# Designing a minibinder for a VbhA family antitoxin

The target is an antitoxin VbhA family protein from *Clavibacter michiganensis*.

Target sequence: MVEKFEIEQRWPELFVGLDEVQRRAVVQSLASAWHEGWVPNREDVENLTEEARGAIDREEYLRRADAAAERRIQAAASSL

Starting binder sequence: MKLSKSAEKKLSKISSKYIKLKENIKELMKEIEKINDDDDDEKLIKIIQLDVFYRALNDYEIEEIYSVLKSSQ

Every structure and binding effect described here is computed, not measured.

## Trial 1: N58M and I62A

On the binder's second helix, N58 rests against target A69, and I62 against target A69, R72 and I73. Would N58M with I62A strengthen the grip?

Yes, predicted binding strengthens, and this design becomes the incumbent, the best so far. M58 spans target A65, D66 and A69, while A62 keeps only target R72. Binder M29 also gains contact with target R58. Methionine's longer nonpolar chain may cover the target helix better, though neither mutation is tested alone.

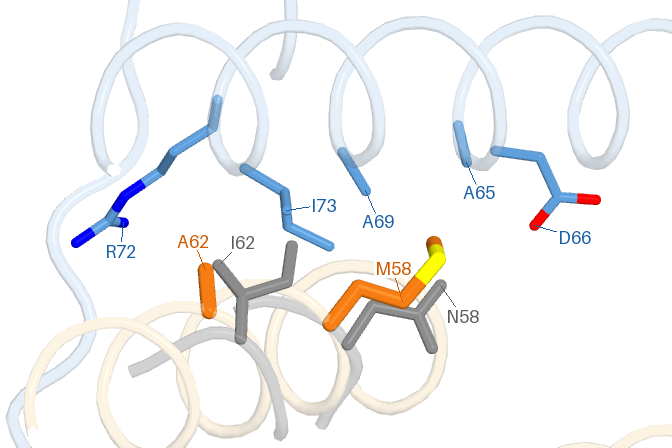
N58M and I62A near target A65, D66, A69, R72 and I73, with old side chains gray, new ones orange and target residues blue. These views use one predicted model apiece and draw its polar contacts as dashes; only those that persist from model to model count as bonds in the text.

## Trial 2: R55K

Binder R55, on the second helix, touches target W38 and A65 and forms a salt bridge with target D44. Does R55K outperform the incumbent?

Yes, it is predicted to bind better and is carried forward. K55 keeps all three partners and the salt bridge. Slimmer lysine may fit more comfortably, but the contacts do not explain the gain.

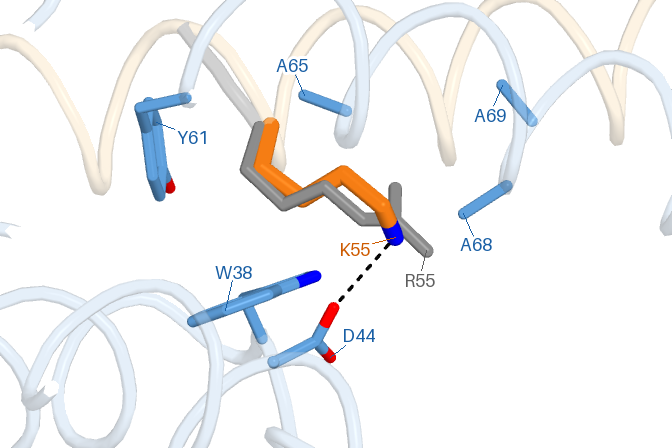
R55K with target W38, D44, Y61, A65, A68 and A69.

## Trial 3: K20R

Binder K20, on the first helix, has no lasting contact with the target. Is K20R a gain or a loss?

A predicted loss, so K20 stays. R20 forms a salt bridge with target E36, but binder M29 and E33 both lose target R58. The new charge pair may not repay what is lost elsewhere.

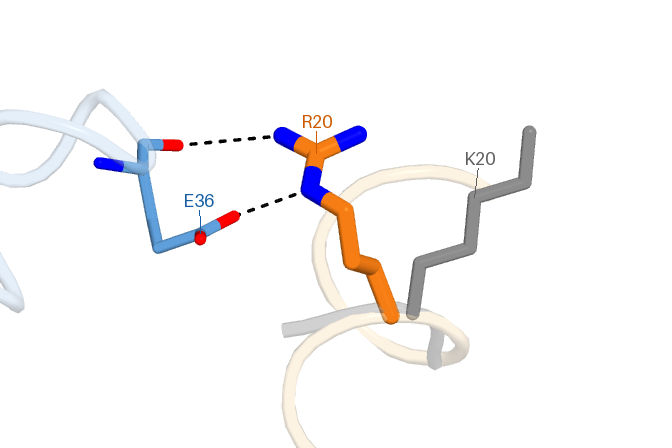
K20R and target E36, with the old binder overlaid on the new pose.

## Trial 4: Y54I

Binder Y54, on the second helix, lies across target L62, A65 and D66, hydrogen bonding to the last. Would Y54I mature affinity?

No, predicted affinity erodes, and the incumbent stands. I54 reaches only target L62, and binder M29 and E33 again lose target R58. Short, branched isoleucine may be a poor fit for this partly polar site.

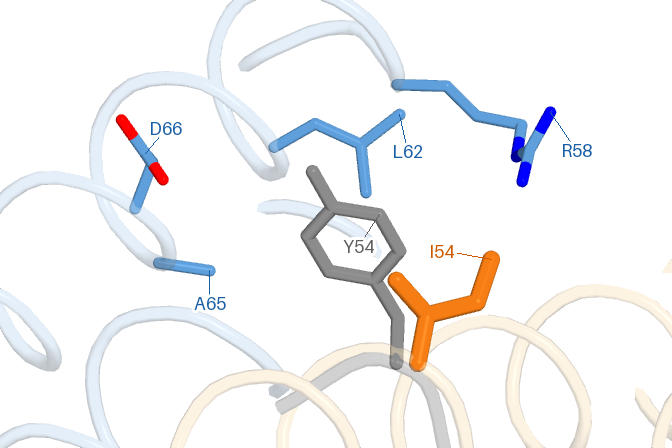
Y54I with target R58, L62, A65 and D66.

## Trial 5: I48L, Y54E and Y66I

Along the binder's second helix, I48 contacts target A25, V26, L48 and A52; Y54 contacts target L62, A65 and D66; and Y66 contacts target A76 and L80. Would I48L, Y54E and Y66I tighten the grip?

Yes, the predicted grip tightens, and all three enter the incumbent. Binder L48 trades target A52 for E51, I66 trades target L80 for I73, and binder D41 gains a salt bridge with target R24. The two aliphatic replacements may fit their largely nonpolar patches better, but credit cannot be divided.

E54 touches only target L62, as I54 did, so tyrosine's extra contacts are dispensable here. Glutamate may suit the site better than isoleucine, or its companions may offset a cost.

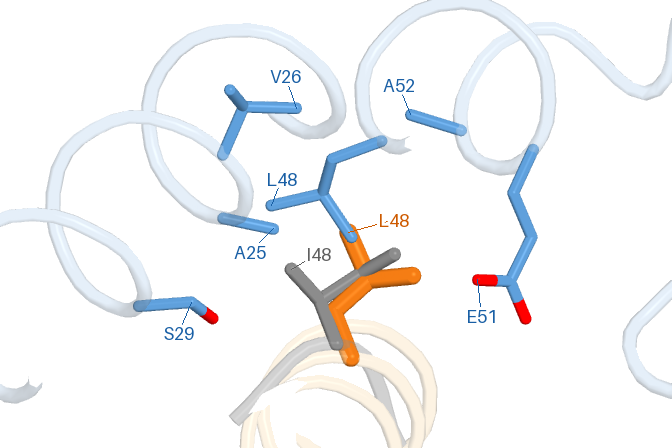
I48L with target A25, V26, S29, L48, E51 and A52.

## Trial 6: K2N

Binder K2 sits in the N-terminal loop without a regular target partner. Does K2N outperform the incumbent?

No, it is predicted to underperform and is dropped. N2 has no partner either, yet binder M29 loses target R58 and binder D41 loses target R24. Nothing local explains these distant changes.

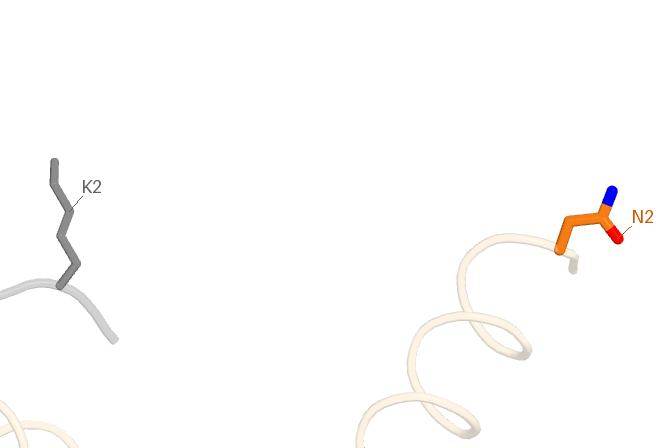
K2N, with the old binder overlaid on the new pose and no target residue near enough to draw.

## Trial 7: N36D, D51S and L69M

Binder N36, in a loop, has no stable target contact. On the second helix, D51 touches target Y61 and forms a salt bridge with target R58, despite the like charge of nearby target E51. Binder L69 grazes target A77 and L80. Are N36D, D51S and L69M together a gain or a loss?

A loss, by prediction, and none is kept. D36 remains unengaged, and M69 settles against target A77 and L80. S51 keeps target Y61 and hydrogen bonds to target E51, but gives up the salt bridge. That may cost more than relieving the repulsion returns.

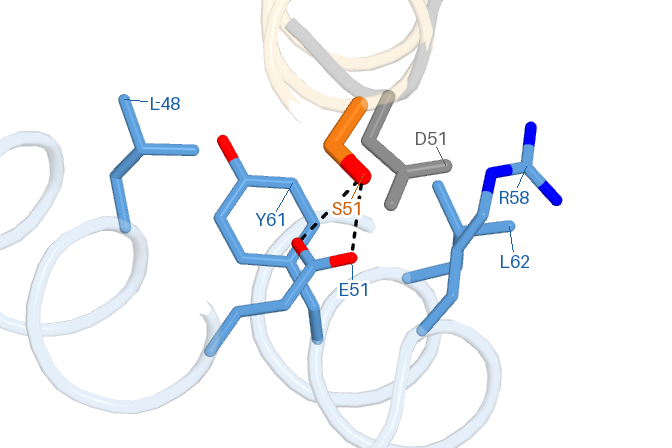
D51S with target L48, E51, R58, Y61 and L62.

## Trial 8: E42K and E63S

On the binder's second helix, E42 has no persistent target contact, while E63 forms a salt bridge with target R72. Would E42K with E63S mature affinity?

No, computed affinity falls, and both glutamates stay. Neither K42 nor S63 engages the target. The missing salt bridge is the likelier cause, although reversing the charge at binder position 42 could contribute.

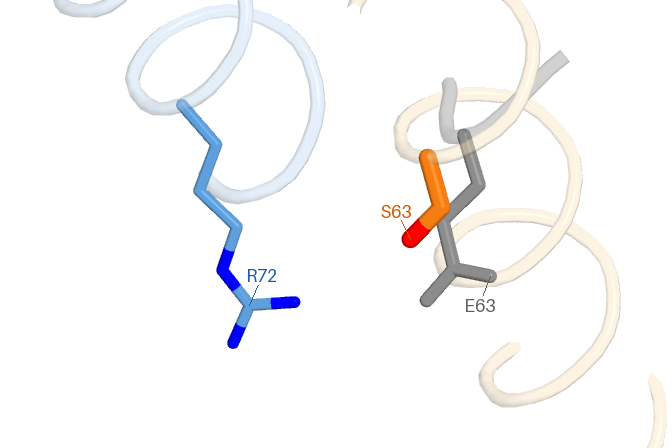
E63S with target R72.

## Trial 9: I45L and D51S

Binder I45, on the second helix, rests on target A25, and binder D51 pairs with target R58. Would I45L with D51S strengthen the grip?

No, the modelled grip weakens, and the incumbent stands. L45 adds contact with target Q28 and a backbone hydrogen bond with target S29. S51 again exchanges the salt bridge for a hydrogen bond to target E51, plausibly a poor trade.

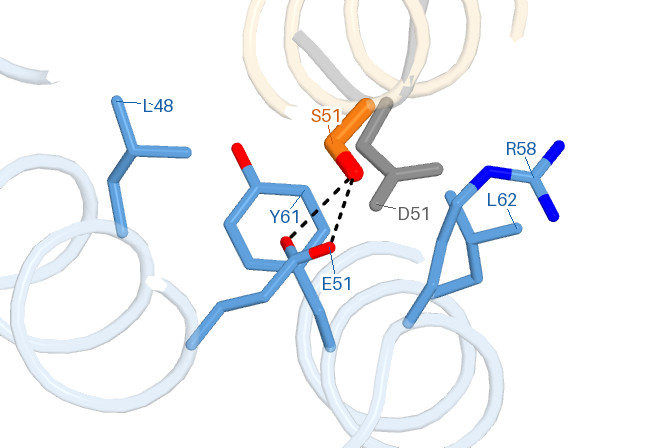
D51S with target L48, E51, R58, Y61 and L62.

## Trial 10: K20R

Binder K20 still has no regular partner, but the incumbent has changed since trial 3. Does K20R outperform it?

No, they are predicted to perform alike, and K20 stays. This time R20 does not engage the target, and the interface is unchanged. Arginine here seems neutral at best.

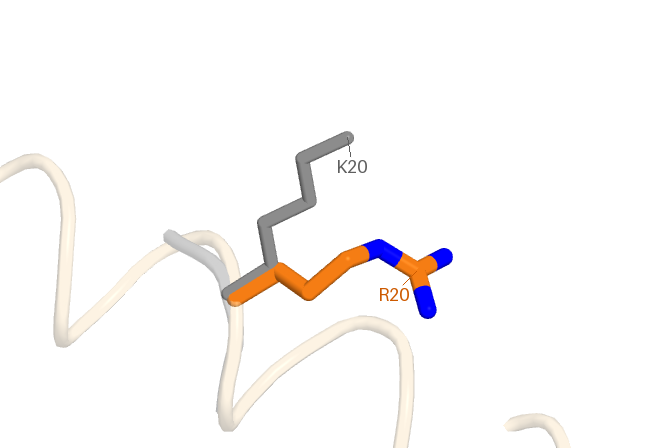
K20R, with no target residue near enough to draw.

## Trial 11: K20R and L69M

Binder K20 is unengaged, and binder L69 only brushes target A77 and L80. Is K20R with L69M a gain or a loss?

A predicted loss, so both are dropped. R20 pairs with target E36, and M69 contacts target A77 and L80 more fully. However, binder M29, D41 and M58 lose target R58, R24 and L62, respectively. Gains at the edges may come at the expense of more useful contacts.

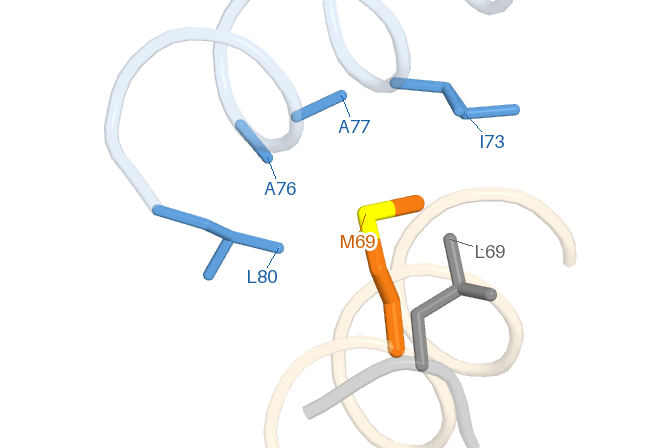
L69M with target I73, A76, A77 and L80.

## Trial 12: K20R, I45L and D51S

Binder K20 has no partner, I45 touches target A25, and D51 pairs with target R58. Would K20R, I45L and D51S mature affinity?

No, expected affinity erodes, and the incumbent remains. R20 pairs with target E36, L45 adds a backbone hydrogen bond with target S29, and S51 bonds to target E51. These apparently cannot replace the lost salt bridges to target R58 and R24.

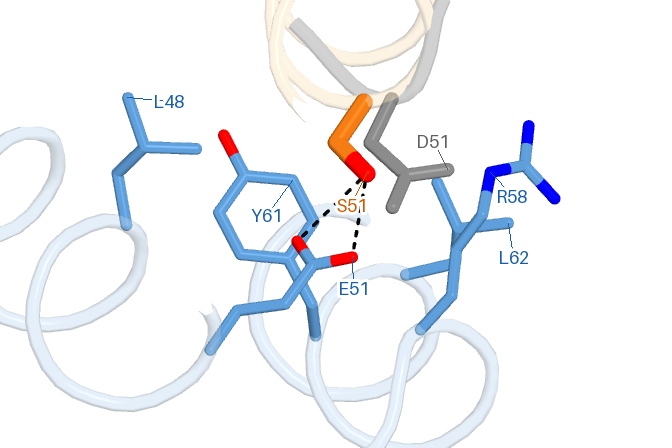
D51S with target L48, E51, R58, Y61 and L62.

## Trial 13: K2N, I45L and E63S

Binder K2 is unengaged, I45 meets target A25, and E63 pairs with target R72. Would K2N, I45L and E63S strengthen the grip?

No, predicted binding weakens, and none is kept. N2 touches nothing on the target, L45 keeps target A25, and S63 hydrogen bonds to target R72. A neutral hydroxyl may be a poor substitute for a carboxylate, but K2N was unfavorable alone and could account for the result.

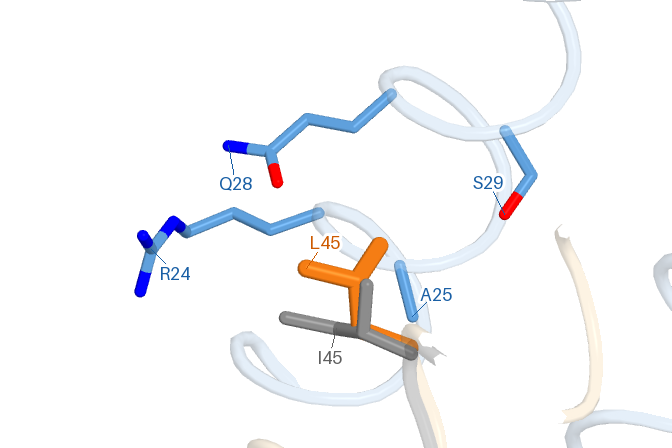
I45L with target R24, A25, Q28 and S29.

## Trial 14: K2N and D51S

Binder K2 has no partner, while binder D51 contacts target R58 and Y61. Does K2N with D51S outperform the incumbent?

No, it underperforms in the prediction and is set aside. N2 stays unengaged, and S51 again bonds to target E51 in place of R58. Either mutation could be responsible.

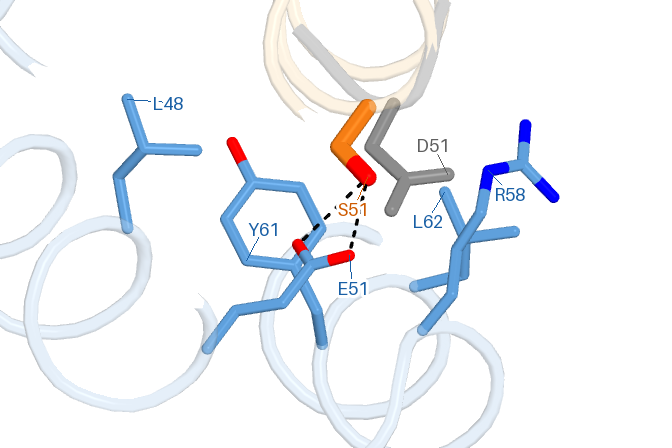
D51S with target L48, E51, R58, Y61 and L62.

## Trial 15: Q49R

Binder Q49, on the second helix, touches target S29 and shares a backbone hydrogen bond with it. Is Q49R a gain or a loss?

Seemingly neither: predicted binding holds level, and Q49 stays. R49 keeps both interactions and adds a hydrogen bond to target S32, while binder D41 loses target R24. These changes may cancel.

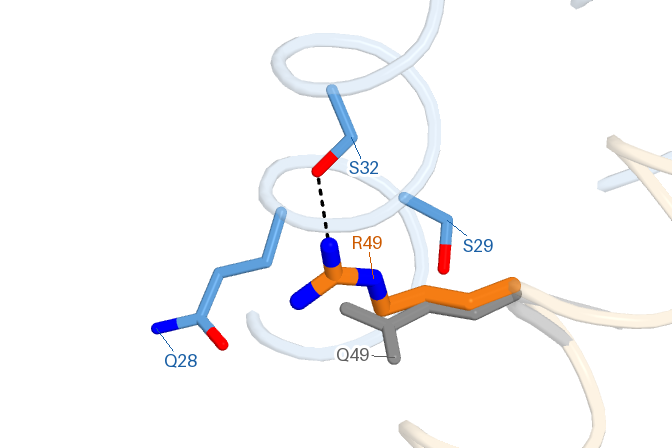
Q49R with target Q28, S29 and S32.

## Trial 16: I45L

Binder I45 contacts only target A25. Would I45L alone mature affinity?

No, computed affinity stays flat, and I45 is retained. L45 keeps target A25 and adds Q28, so either nonpolar isomer seems to fit. This points to D51S as the likely liability in trial 9.

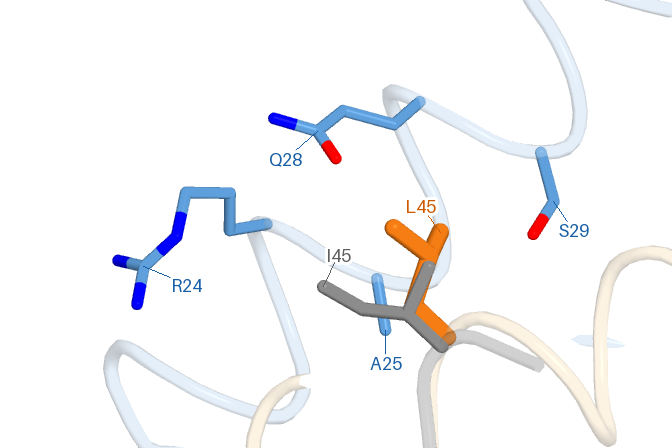
I45L with target R24, A25, Q28 and S29.

## Trial 17: K46L and L69M

Binder K46, on the second helix, has no lasting target contact, and binder L69 skims target A77 and L80. Would K46L with L69M strengthen the grip?

No, predicted binding stays roughly where it was, and the incumbent stands. L46 is unengaged, while M69 covers target A76, A77 and L80. Binder K55 loses packing against target D44 and Y61, and binder M58 loses target L62, perhaps offsetting that gain.

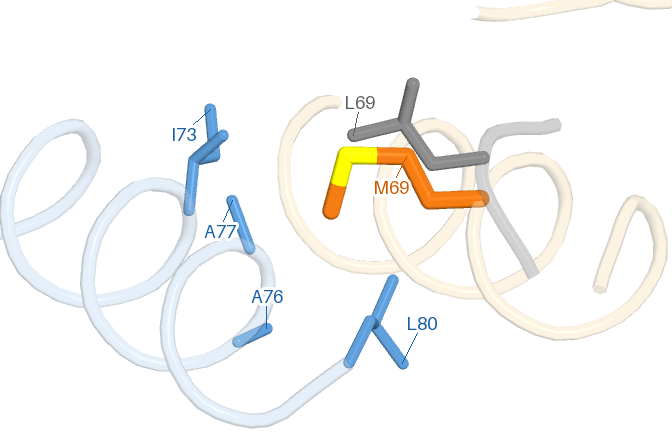
L69M with target I73, A76, A77 and L80.

## What this target wants

The best design comes from trial 5 and carries I48L, Y54E, R55K, N58M, I62A and Y66I. It is predicted to bind far better than the start, with a confidently modelled interface.

Final binder sequence: MKLSKSAEKKLSKISSKYIKLKENIKELMKEIEKINDDDDDEKLIKILQLDVFEKALMDYEAEEIISVLKSSQ

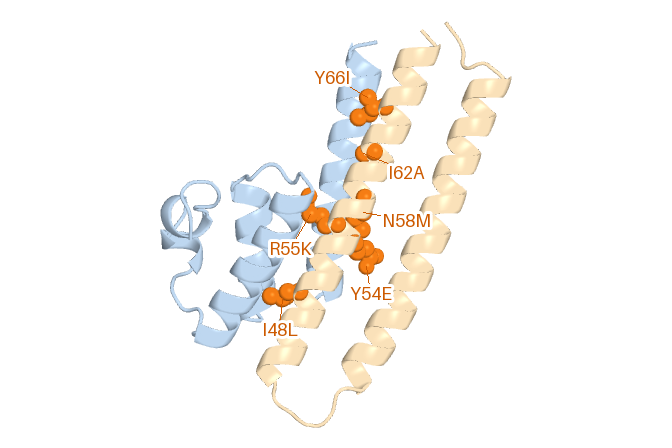
The final complex, with the target pale blue, the binder pale orange and side chains that differ from the start as orange spheres.

The predictions favor a long second helix with two largely nonpolar patches. In one, binder L44, I45, L48 and V52 cover target Q22, A25, V26 and L48, with leucine equally acceptable at binder position 45. In the other, binder M58, A62, I65 and I66 follow target L62, A65, I73 and A76.

They also favor complementary charges: acidic binder residues at 51 for target R58, at 59 and 63 for target R72, and at 41 for target R24, plus lysine at 55 for target D44. On the first helix, binder M29 seems worth keeping against target R58, since most unfavorable variants lose that contact.

The predictions argue against Y54I, K2N and serine at binder positions 51 or 63, although the serines appear only in combinations. Extra contacts from K20R, Q49R or L69M bring no predicted gain, so weigh each new contact against what the rest of the interface gives up.